Student: I want to understand which surface of this target the nanobody covers, and what makes a design better there. The target is a peptidase S24/S26 domain-containing protein from Burkholderiales.
Target: MFGLGAPSPFDRNVVPAEIGRRKIPVISYVQAGRMTEMRTPFSPSDVFEYLMTDLDLSDRAFALEIRGKSMEPEFREGDHAIFEPAVPARPGDYVVAKNGGDEATFKKYRPRGISATGQEIFELSPLNDDFPTLRSDTQQLTVIAVLVEHRRYIRR
Starting nanobody: QVQLVESGGGLVQAGGSLTLSCVASGRTFIIYAMGWFRQAPGKEREFVAAISTSSGYTNYADSVKGRFTISRDDAKNTVYLQMNSLKPEETAVYYCAALLFPNLGSRNNPYGYWGQGTQVTVSS

The two are predicted to dock like this:
């Protein structure tokens, strides 16, 4: 019996995992809207709080608190959502996207066609029928990241 | 990492047909769209046709609508361009291009990945 770490008197039937939980920063919609494919990860001063996830996400992953009613009934104000910028959007994914402004929006991604210049045409659809659908061929829309985790809090 | 290889070009008489193929190979990528472009001598490269991977939606240059058909085989990572009723002015080098994630294209040219081209010559 040599060295440190003599066994505990308790039965230790688990070991620490070396692949730990990832900390995901909760940021503002303005900060999310300023993201591009070329931007660096967030600074700590931009972060409201952290969420822990078991998902294997890139260093550019971020979370938002859901605001507004456009994605009801599935997504409600106060929910958290985790997004991955490093994966492509697919039909029916939920995405964070920006228009010509600095603030991002959270919508359902619906591909619709190919433009005459060969670019993808898509819609960003609300789940709430009281809100308008946005089209990439009438507005400049950029998909930033794809929803990978949704958290609804039953008691806070 | 990703290579696009065109084939099926050659000499054809006016009114004839050719089928071009483009195979994407290399490590697995997500392909959003594939397209065909062409460049005649002394002219700028122009759009011919494109197909969306996600929706299957197609678009064609007006000059080829009704004569050309783009299609794909996802199992083979291959896109095809069926060219019918060919005209001499369609003599050009035909290029396959892909919009991949991640893509290196720009706003003026969204396709960041290109093949070497295949010559199509339509004799009068």
């Amino acid at each position: 019996m040599f060295g440190l770490g003599a066994p505990s008197p308790f039965d230790r039937n688990v070991v620490p995992a070396e692949i730990g939980r990832r900390k995901i920063p909760v940021i503002s919609y303005v900060q999310a809207g300023r993201m591009t494919e070329m931007r660096t990860p967030f600074s700590p001063s931009d972060v409201f709080e952290y969420l822990m996830t078991d998902l294997d996400l890139s260093d550019r992953a971020f979370a938002l608190e859901i605001r507004g009613k456009s994605m009801e009934p599935e997504f409600r104000e106060g929910d958290h959502a985790i997004f991955e910028p490093a994966v492509p959007a697919r039909p029916g994914d939920y995405v964070v996207a920006k228009n010509g402004g600095d603030e991002a929006t959270f919508k359902k991604y619906r591909p619709r066609g190919i433009s005459a210049t060969g670019q993808e045409i898509f819609e960003l659809s609300p789940l709430n029928d009281d809100f308008p659908t946005l089209r990439s061929d009438t507005q400049q829309l950029t998909v930033i990241a794809v929803l990978v985790e949704h958290r609804r809090y039953i008691r806070r | 990492q990703v290579q696009l290889v065109e084939s099926g070009g050659g000499l054809v008489q006016a009114g004839g047909s050719l089928t071009l193929s483009c195979v994407a190979s290399g490590r697995t990528f997500i392909i959003y769209a594939m397209g065909w472009f062409r460049q005649a001598p002394g002219k700028e490269r122009e759009f011919v046709a494109a197909i969306s991977t996600s929706s299957g939606y197609t678009n064609y240059a007006d000059s080829v609508k009704g004569r050309f058909t783009i299609s794909r085989d996802d199992a083979k990572n291959t896109v095809y361009l069926q060219m019918n009723s060919l005209k001499p002015e369609e003599t050009a080098v035909y290029y396959c291009a892909a919009l991949l994630f991640p893509n290196l294209g720009s706003r003026n040219n969204p396709y960041g990945y290109w093949g070497q081209g295949t010559q199509v010559t339509v004799s009068s």

Tutor: The binder covers a proline-rich loop, Pro85 to Pro91, the neighbouring strand from Tyr109 to Ser115, and the turn and strand from Ala116 to Glu120. Much of this surface is greasy, but Arg90, Arg112 and Glu120 add charge. In the starting design, binder Tyr32 (CDR1) and Phe101 (CDR3) sit against the loop, Tyr57 and Asn59 (CDR2) line the strand, and Tyr111 (CDR3) rests on Gly118. Binder numbers simply count along the chain, not by an antibody scheme. Structures and binding effects alike are computed, from a score of the interface; no experiment stands behind them.

Student: Does a variant with aspartate in place of Phe29, leucine in place of Tyr32 and tyrosine in place of Ser55 reduce how well the binder holds onto the target?

Tutor: No, the predicted hold becomes plainly firmer, and all three changes join the baseline. In CDR2, Ser55 touched only Pro111, while Tyr55 lies against Pro91 and Pro111. In CDR1, Leu32 gives up Tyr32's hydrogen bond to the Ala89 backbone, and Asp29 only comes near Pro88. The pose also shifts, with framework Phe47 reaching Thr117 and Gly118. A broad aromatic ring probably suits the two prolines, though the three changes are not separated.

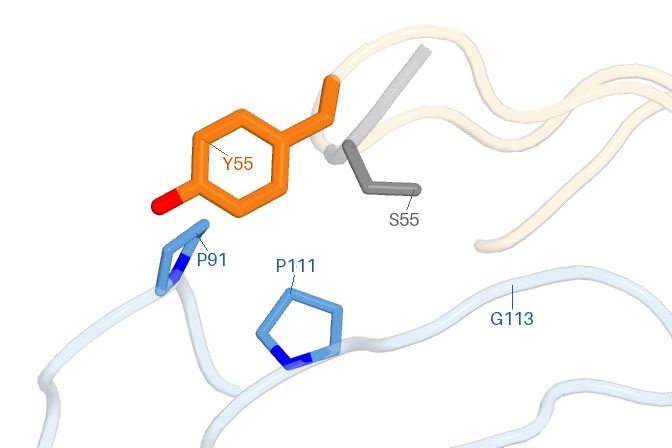
Tyrosine in place of Ser55 near target Pro91, Pro111 and Gly113, with the old side chain gray, the new one orange and the target blue. Dashes in these pictures mark polar contacts in a single prediction; the text counts only contacts that most of the models share.

Student: Describe the change in predicted affinity when histidine takes the place of Tyr57 and lysine that of Leu104.

Tutor: Predicted affinity falls by a large margin, so the baseline stays. Tyr57, in CDR2, packs on Pro111, Arg112 and Gly113 and hydrogen-bonds to the Pro111 backbone. His57 keeps Arg112 and Gly113 but loses Pro111, bonding to the Arg112 backbone instead. In CDR3, Leu104 is merely close to Thr142, and Lys104 has no steady contact. Histidine's smaller, more polar ring may cover this strand less well, but lysine's share is unknown.

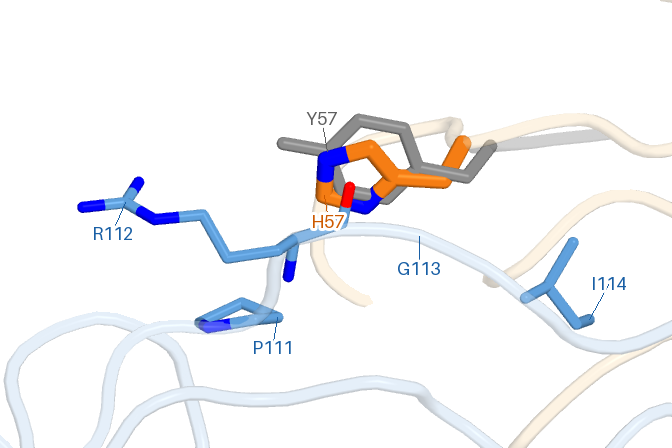
Histidine in place of Tyr57 beside target Pro111, Arg112, Gly113 and Ile114.

Student: What is the net effect on binding when the baseline takes threonine in place of Ala33, valine in place of Ile51 and alanine in place of Gly112?

Tutor: A plain net gain in predicted binding, and the baseline now carries all three. Their own contacts explain little: Thr33 (CDR1) is only near Ile114, as Ala33 was, Val51 (CDR2) comes just within reach of it, and Ala112 (CDR3) touches nothing on the target. The pose shifts, however, and Ala50 and Tyr57 now pack on Ile114. Phe101 trades Val87 for Ala89, and Ser54 leaves Pro91. The gain may come from a snugger fit around greasy Ile114.

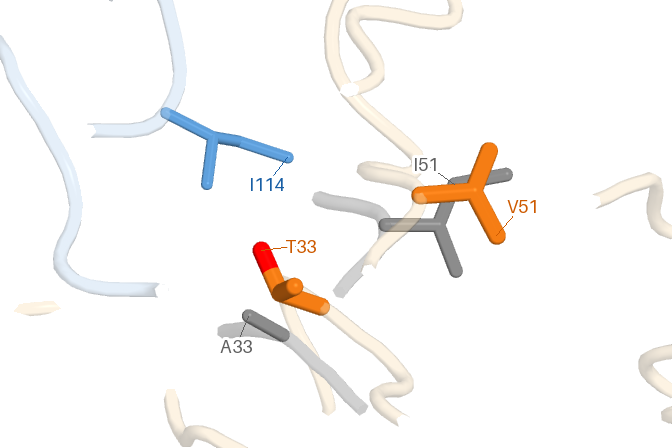
Threonine in place of Ala33 and valine in place of Ile51, near target Ile114.

Student: And the effect of tyrosine in place of Pro102 with phenylalanine in place of Asn103?

Tutor: Negative, and strongly so by prediction; neither change is kept. Both residues sit in CDR3. Pro102 nestles against Ala89, Tyr109 and Val143, whereas Tyr102 packs on Pro88 alone. Asn103 hydrogen-bonds to the backbone of Pro85, Val87 and Ala89 and packs on Val143 and Ile144; Phe103 is left loosely near Thr142 and Val143. Leu104 also loses Ala86 and Pro88. Tyrosine is probably too bulky for the compact proline's place, though the pair is not separated.

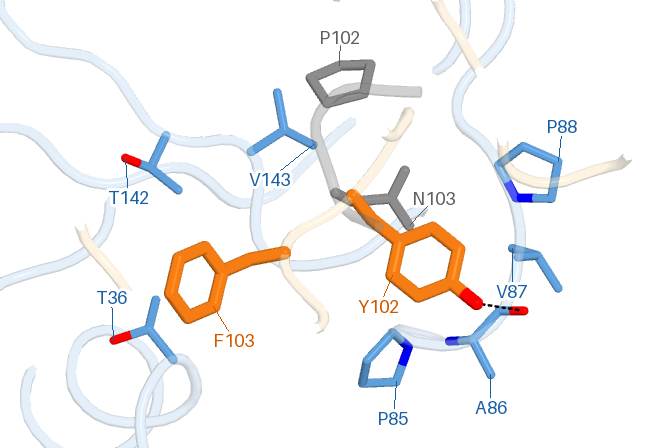
Tyrosine in place of Pro102 and phenylalanine in place of Asn103, with target Thr36, Pro85, Ala86, Val87, Pro88, Thr142 and Val143.

Student: Does putting arginine in place of Tyr57, tryptophan in place of Asn59 and methionine in place of Arg107 reduce the hold?

Tutor: Yes, the predicted hold is greatly reduced, and the baseline is unchanged. Tyr57 spans Pro111 to Ile114, but Arg57 only comes near Arg112. Its CDR2 neighbour Asn59 hydrogen-bonds to the backbone of Ile114 and Ser115; Trp59 packs on Gly113 and Ile114 without those bonds. In CDR3, Met107 still packs on Thr142 but loses Arg107's hydrogen bond to it. One likely cost is bringing a positive charge towards Arg112, although three changes arrive together.

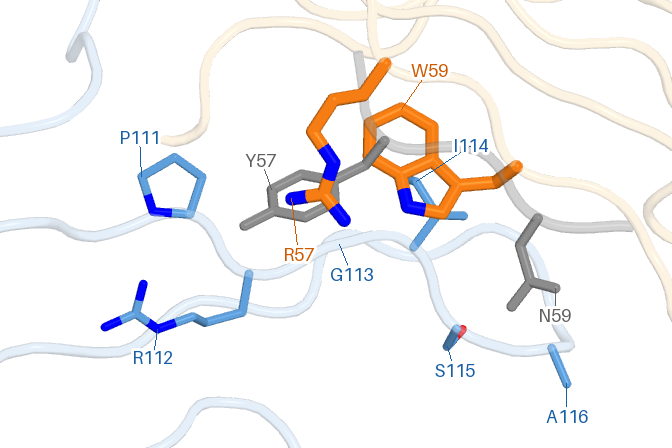
Arginine in place of Tyr57 and tryptophan in place of Asn59, along target Pro111, Arg112, Gly113, Ile114, Ser115 and Ala116.

Student: Describe the change in predicted affinity from tyrosine in place of Ser52, phenylalanine in place of Asn59 and tyrosine in place of Pro102.

Tutor: Predicted affinity drops sharply, and none of the three is adopted. In the baseline, Ser52 (CDR2) packs on Ile114, Asn59 bonds to the Ile114 and Ser115 backbone, and Pro102 rests on Ala89, Tyr109 and Val143. The variant's placement on the target is too uncertain to read new contacts from. Phenylalanine cannot replace asparagine's side-chain hydrogen bonds, which may be part of the loss.

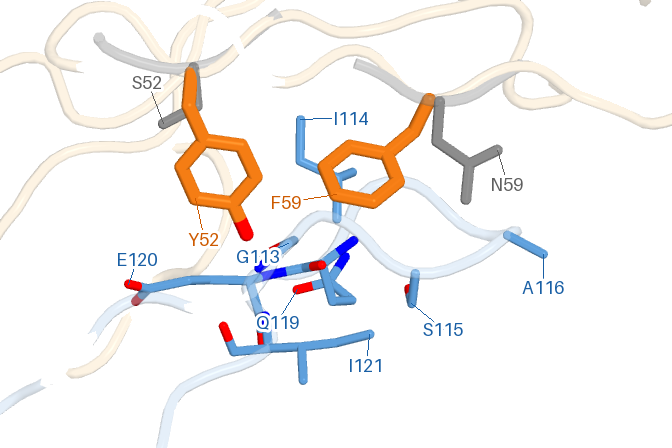
Phenylalanine in place of Asn59 and tyrosine in place of Ser52, laid onto the earlier design's pose, with target Gly113, Ile114, Ser115, Ala116, Gln119, Glu120 and Ile121.

Student: What is the net effect of valine in place of Ile30 together with lysine in place of Asn103?

Tutor: A plain net gain in predicted binding, so Val30 and Lys103 enter the baseline. Lys103 looks poorer locally: it packs on Val87 but drops Asn103's backbone hydrogen bonds and its packing on Val143 and Ile144. Val30, in CDR1, stays loosely near Pro88 and now Arg90. Elsewhere, Asp29 forms a salt bridge with Arg90, Thr33 packs on Ile114 and Leu99 (CDR3) on Glu120, while Tyr57 and Ser54 leave Pro111. The attraction between Asp29 and Arg90 may outweigh what is lost.

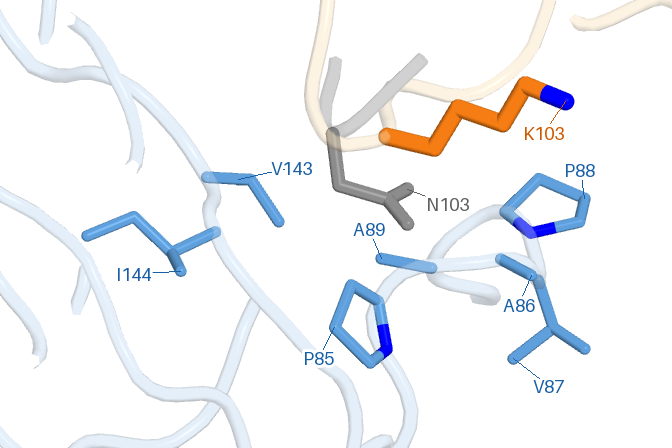
Lysine in place of Asn103, with target Pro85, Ala86, Val87, Pro88, Ala89, Val143 and Ile144.

Student: What do valine in place of Ala50 and phenylalanine in place of Leu99 do to binding?

Tutor: Negative, with a large predicted loss; the baseline keeps Ala50 and Leu99. Ala50, in CDR2, packs on Ile114, and Leu99 packs on Glu120. The variant has no dependable placement, so its contacts cannot explain the result. Both newcomers are larger than the residues they replace, so crowding is possible, but neither change is tested alone.

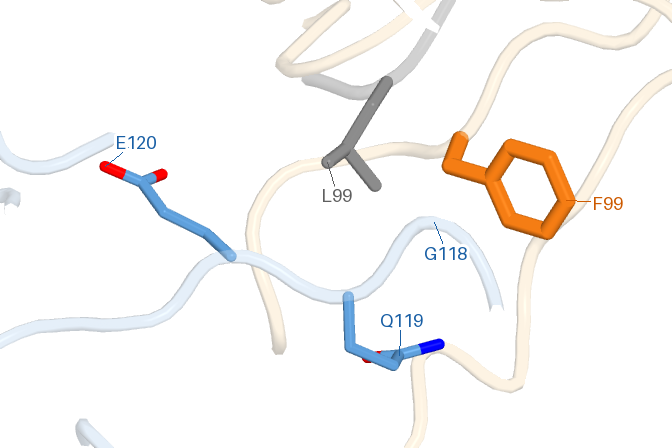
Phenylalanine in place of Leu99, near target Gly118, Gln119 and Glu120.

Student: Does tyrosine in place of Leu32, combined with glycine in place of Phe101, reduce the hold on the target?

Tutor: Yes, the predicted hold weakens greatly, and the baseline stands. Tyr32 actually adds contacts: it keeps Leu32's packing on Pro111 and Glu120, and gains Pro91 and a hydrogen bond to Glu120. Phe101 packs on Ala89, Arg90 and Pro91, while Gly101 only skirts Pro88 and Ala89. Asp29's backbone hydrogen bond to Arg90 goes too, as does Tyr57's packing on Ile114. Glycine has no side chain to cover the loop, which is the likelier source of the loss.

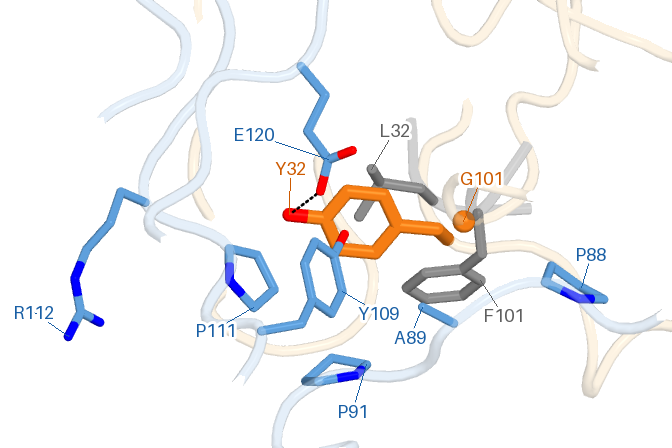
Tyrosine in place of Leu32 and glycine in place of Phe101, with target Pro88, Ala89, Pro91, Tyr109, Pro111, Arg112 and Glu120.

Student: Describe the change in predicted affinity from phenylalanine in place of Asp29, tyrosine in place of Phe101 and threonine in place of Lys103.

Tutor: Predicted affinity falls a long way, and the baseline does not move. Phe29 has no steady contact, so both the salt bridge and the backbone hydrogen bond to Arg90 vanish. Tyr101 gains hydrogen bonds to the Pro85 and Val87 backbone and packs from Pro85 to Pro88, but leaves Arg90 and Pro91. Thr103 loses Val87. The pose shifts, and Pro102 gives up its backbone bond with Ala89. An uncharged ring cannot pair with Arg90 as aspartate does, a probable cost among three changes.

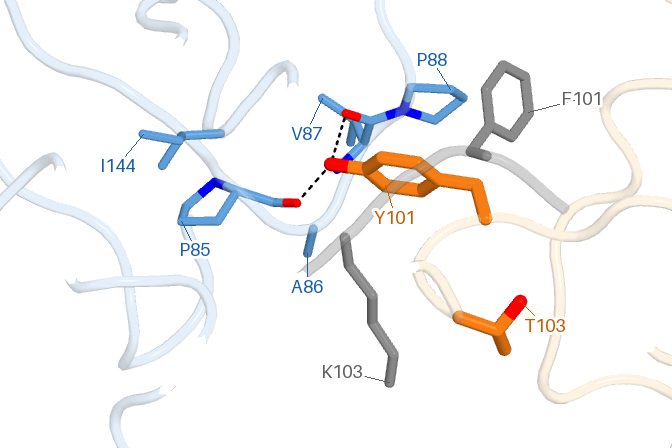
Tyrosine in place of Phe101 and threonine in place of Lys103, the old binder laid onto the new pose, with target Pro85, Ala86, Val87, Pro88 and Ile144.

Student: What is the net effect of tyrosine in place of Asp29, methionine in place of Leu99 and alanine in place of Leu104?

Tutor: A large net loss in predicted binding; all three are left out. Tyr29 keeps the backbone hydrogen bond to Arg90 but not the salt bridge. Met99 sits only loosely by Gly118, Gln119 and Glu120. Leu104 packs on Met35, Thr36, Pro85 and Ile144, and Ala104 holds on to just the latter two, with a backbone-to-backbone bond to Pro85. Alanine is probably too small to fill leucine's space, but the shares cannot be divided.

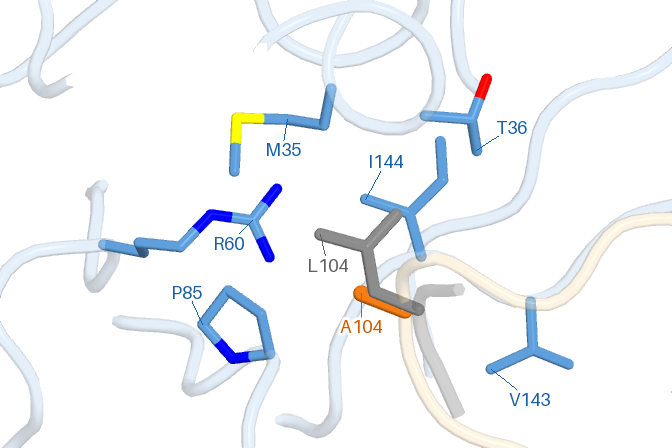
Alanine in place of Leu104, with target Met35, Thr36, Arg60, Pro85, Val143 and Ile144.

Student: How do isoleucine in place of Val30, alanine in place of Thr33 and phenylalanine in place of Tyr57 affect binding?

Tutor: Neutral: the prediction is about the same, and the baseline is kept as it was. Ile30 remains near Arg90 only, Ala33 loosens its touch on Ile114, and Phe57 still packs on Arg112 and Gly113 but not Ile114. Asn59 also loses its bond to the Ser115 backbone. Phenylalanine lacks tyrosine's hydroxyl but keeps the aromatic ring, which may be what counts most at 57.

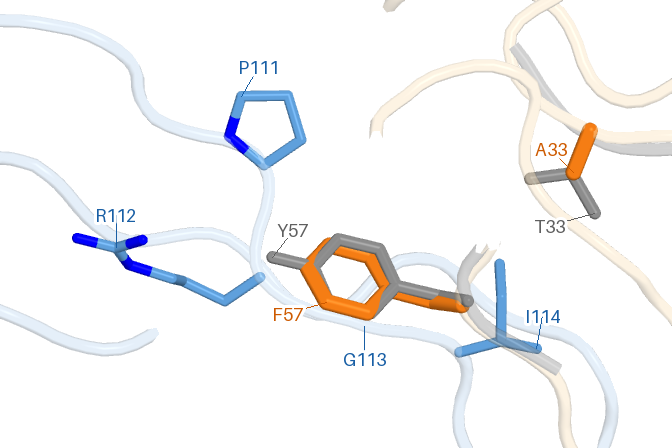
Phenylalanine in place of Tyr57 and alanine in place of Thr33, with target Pro111, Arg112, Gly113 and Ile114.

Student: Does the variant with tyrosine in place of Phe101, valine in place of Pro102 and alanine in place of Tyr111 hold less well?

Tutor: Yes, much less well by prediction, and the baseline remains. It relies on Phe101 against Ala89, Arg90 and Pro91, on Pro102 against Tyr109 and Val143 with a backbone-to-backbone bond to Ala89, and on Tyr111, which packs on Gly118 and hydrogen-bonds to its backbone. No trustworthy placement emerges for the variant. Alanine offers neither tyrosine's ring nor its hydroxyl, a plausible contribution to the loss.

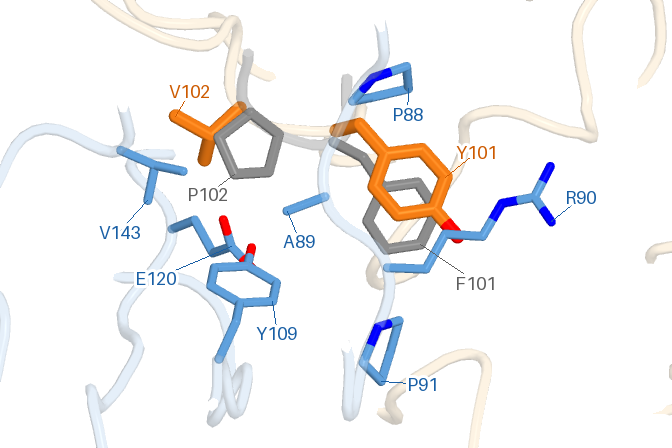
Tyrosine in place of Phe101 and valine in place of Pro102, with target Pro88, Ala89, Arg90, Pro91, Tyr109, Glu120 and Val143.

Student: Describe the change in predicted affinity from serine in place of Tyr55 and arginine in place of Leu104.

Tutor: Predicted affinity falls heavily, and neither change is carried forward. Ser55 has no steady contact, abandoning Pro91 and Pro111. Arg104 hydrogen-bonds to the backbone of Met35 and Met38 and still packs on Pro85, but loses Ile144 and sits close to Arg60. Tyr57 also leaves Ile114, and Lys103 leaves Val87. Repulsion between the two arginines may hurt, alongside the missing ring at 55; the pair does not say which matters more.

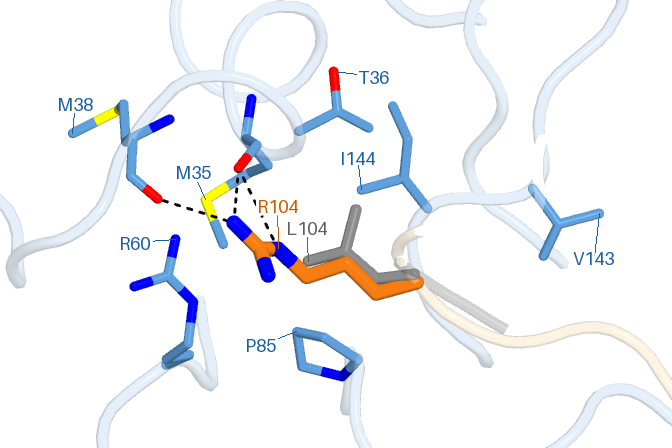
Arginine in place of Leu104, with target Met35, Thr36, Met38, Arg60, Pro85, Val143 and Ile144.

Student: What is the net effect of phenylalanine in place of Leu99, serine in place of Asn109 and glutamate in place of Pro110?

Tutor: A large net loss in predicted binding, so the baseline stays put. These CDR3 residues face the far strand: Leu99 packs on Glu120, Asn109 on Gln119, and Pro110 comes near Gln119. The variant's placement is again unreliable, so the contacts leave the cause open.

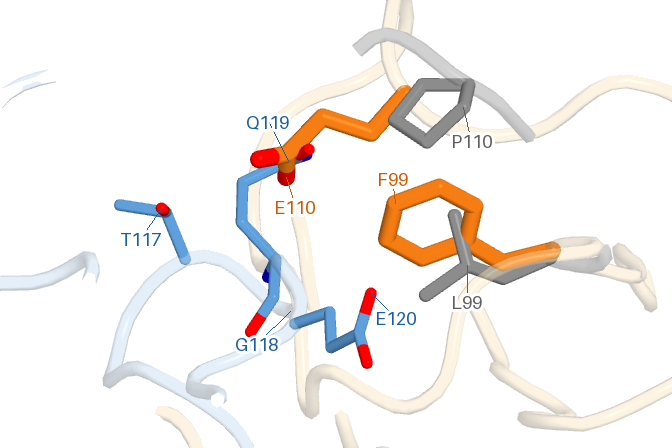
Phenylalanine in place of Leu99 and glutamate in place of Pro110, laid onto the earlier design's pose, with target Thr117, Gly118, Gln119 and Glu120.

Student: Which design is the overall best, then?

Tutor: The baseline carrying Asp29, Val30, Leu32, Thr33, Val51, Tyr55, Lys103 and Ala112, predicted to bind far better than the start. Whether it truly binds is unknown.
Best design: QVQLVESGGGLVQAGGSLTLSCVASGRTDVILTMGWFRQAPGKEREFVAAVSTSYGYTNYADSVKGRFTISRDDAKNTVYLQMNSLKPEETAVYYCAALLFPKLGSRNNPYAYWGQGTQVTVSS

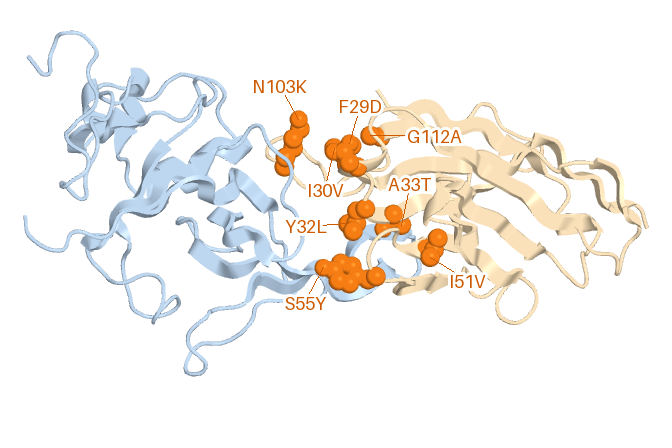
The whole final complex, target pale blue and binder pale orange, with the side chains that differ from the start as orange spheres.

Student: What does this target want from a binder?

Tutor: The predictions favor an acidic residue at 29, facing Arg90; phenylalanine and tyrosine there appear only in losing sets. Against the prolines and the strand, they favor aromatics: tyrosine at 55, and tyrosine or phenylalanine at 57, where histidine and arginine accompany large losses. Asn59 suits the exposed strand backbone better than tryptophan or phenylalanine seem to.

In CDR3, keep Phe101 on the loop, compact Pro102 beside it, and greasy Leu104 near Met35 and Ile144; lysine, alanine and arginine at 104 all coincide with large losses. Leu99 and Tyr111 also look worth keeping. Positions 30 and 33 seem tolerant of small greasy swaps, and 103 accepts lysine despite fewer contacts. Avoid positive charge near Arg60 or Arg112, and bulk at 102. Most of these changes came in groups, so treat each lesson as a lead to test singly.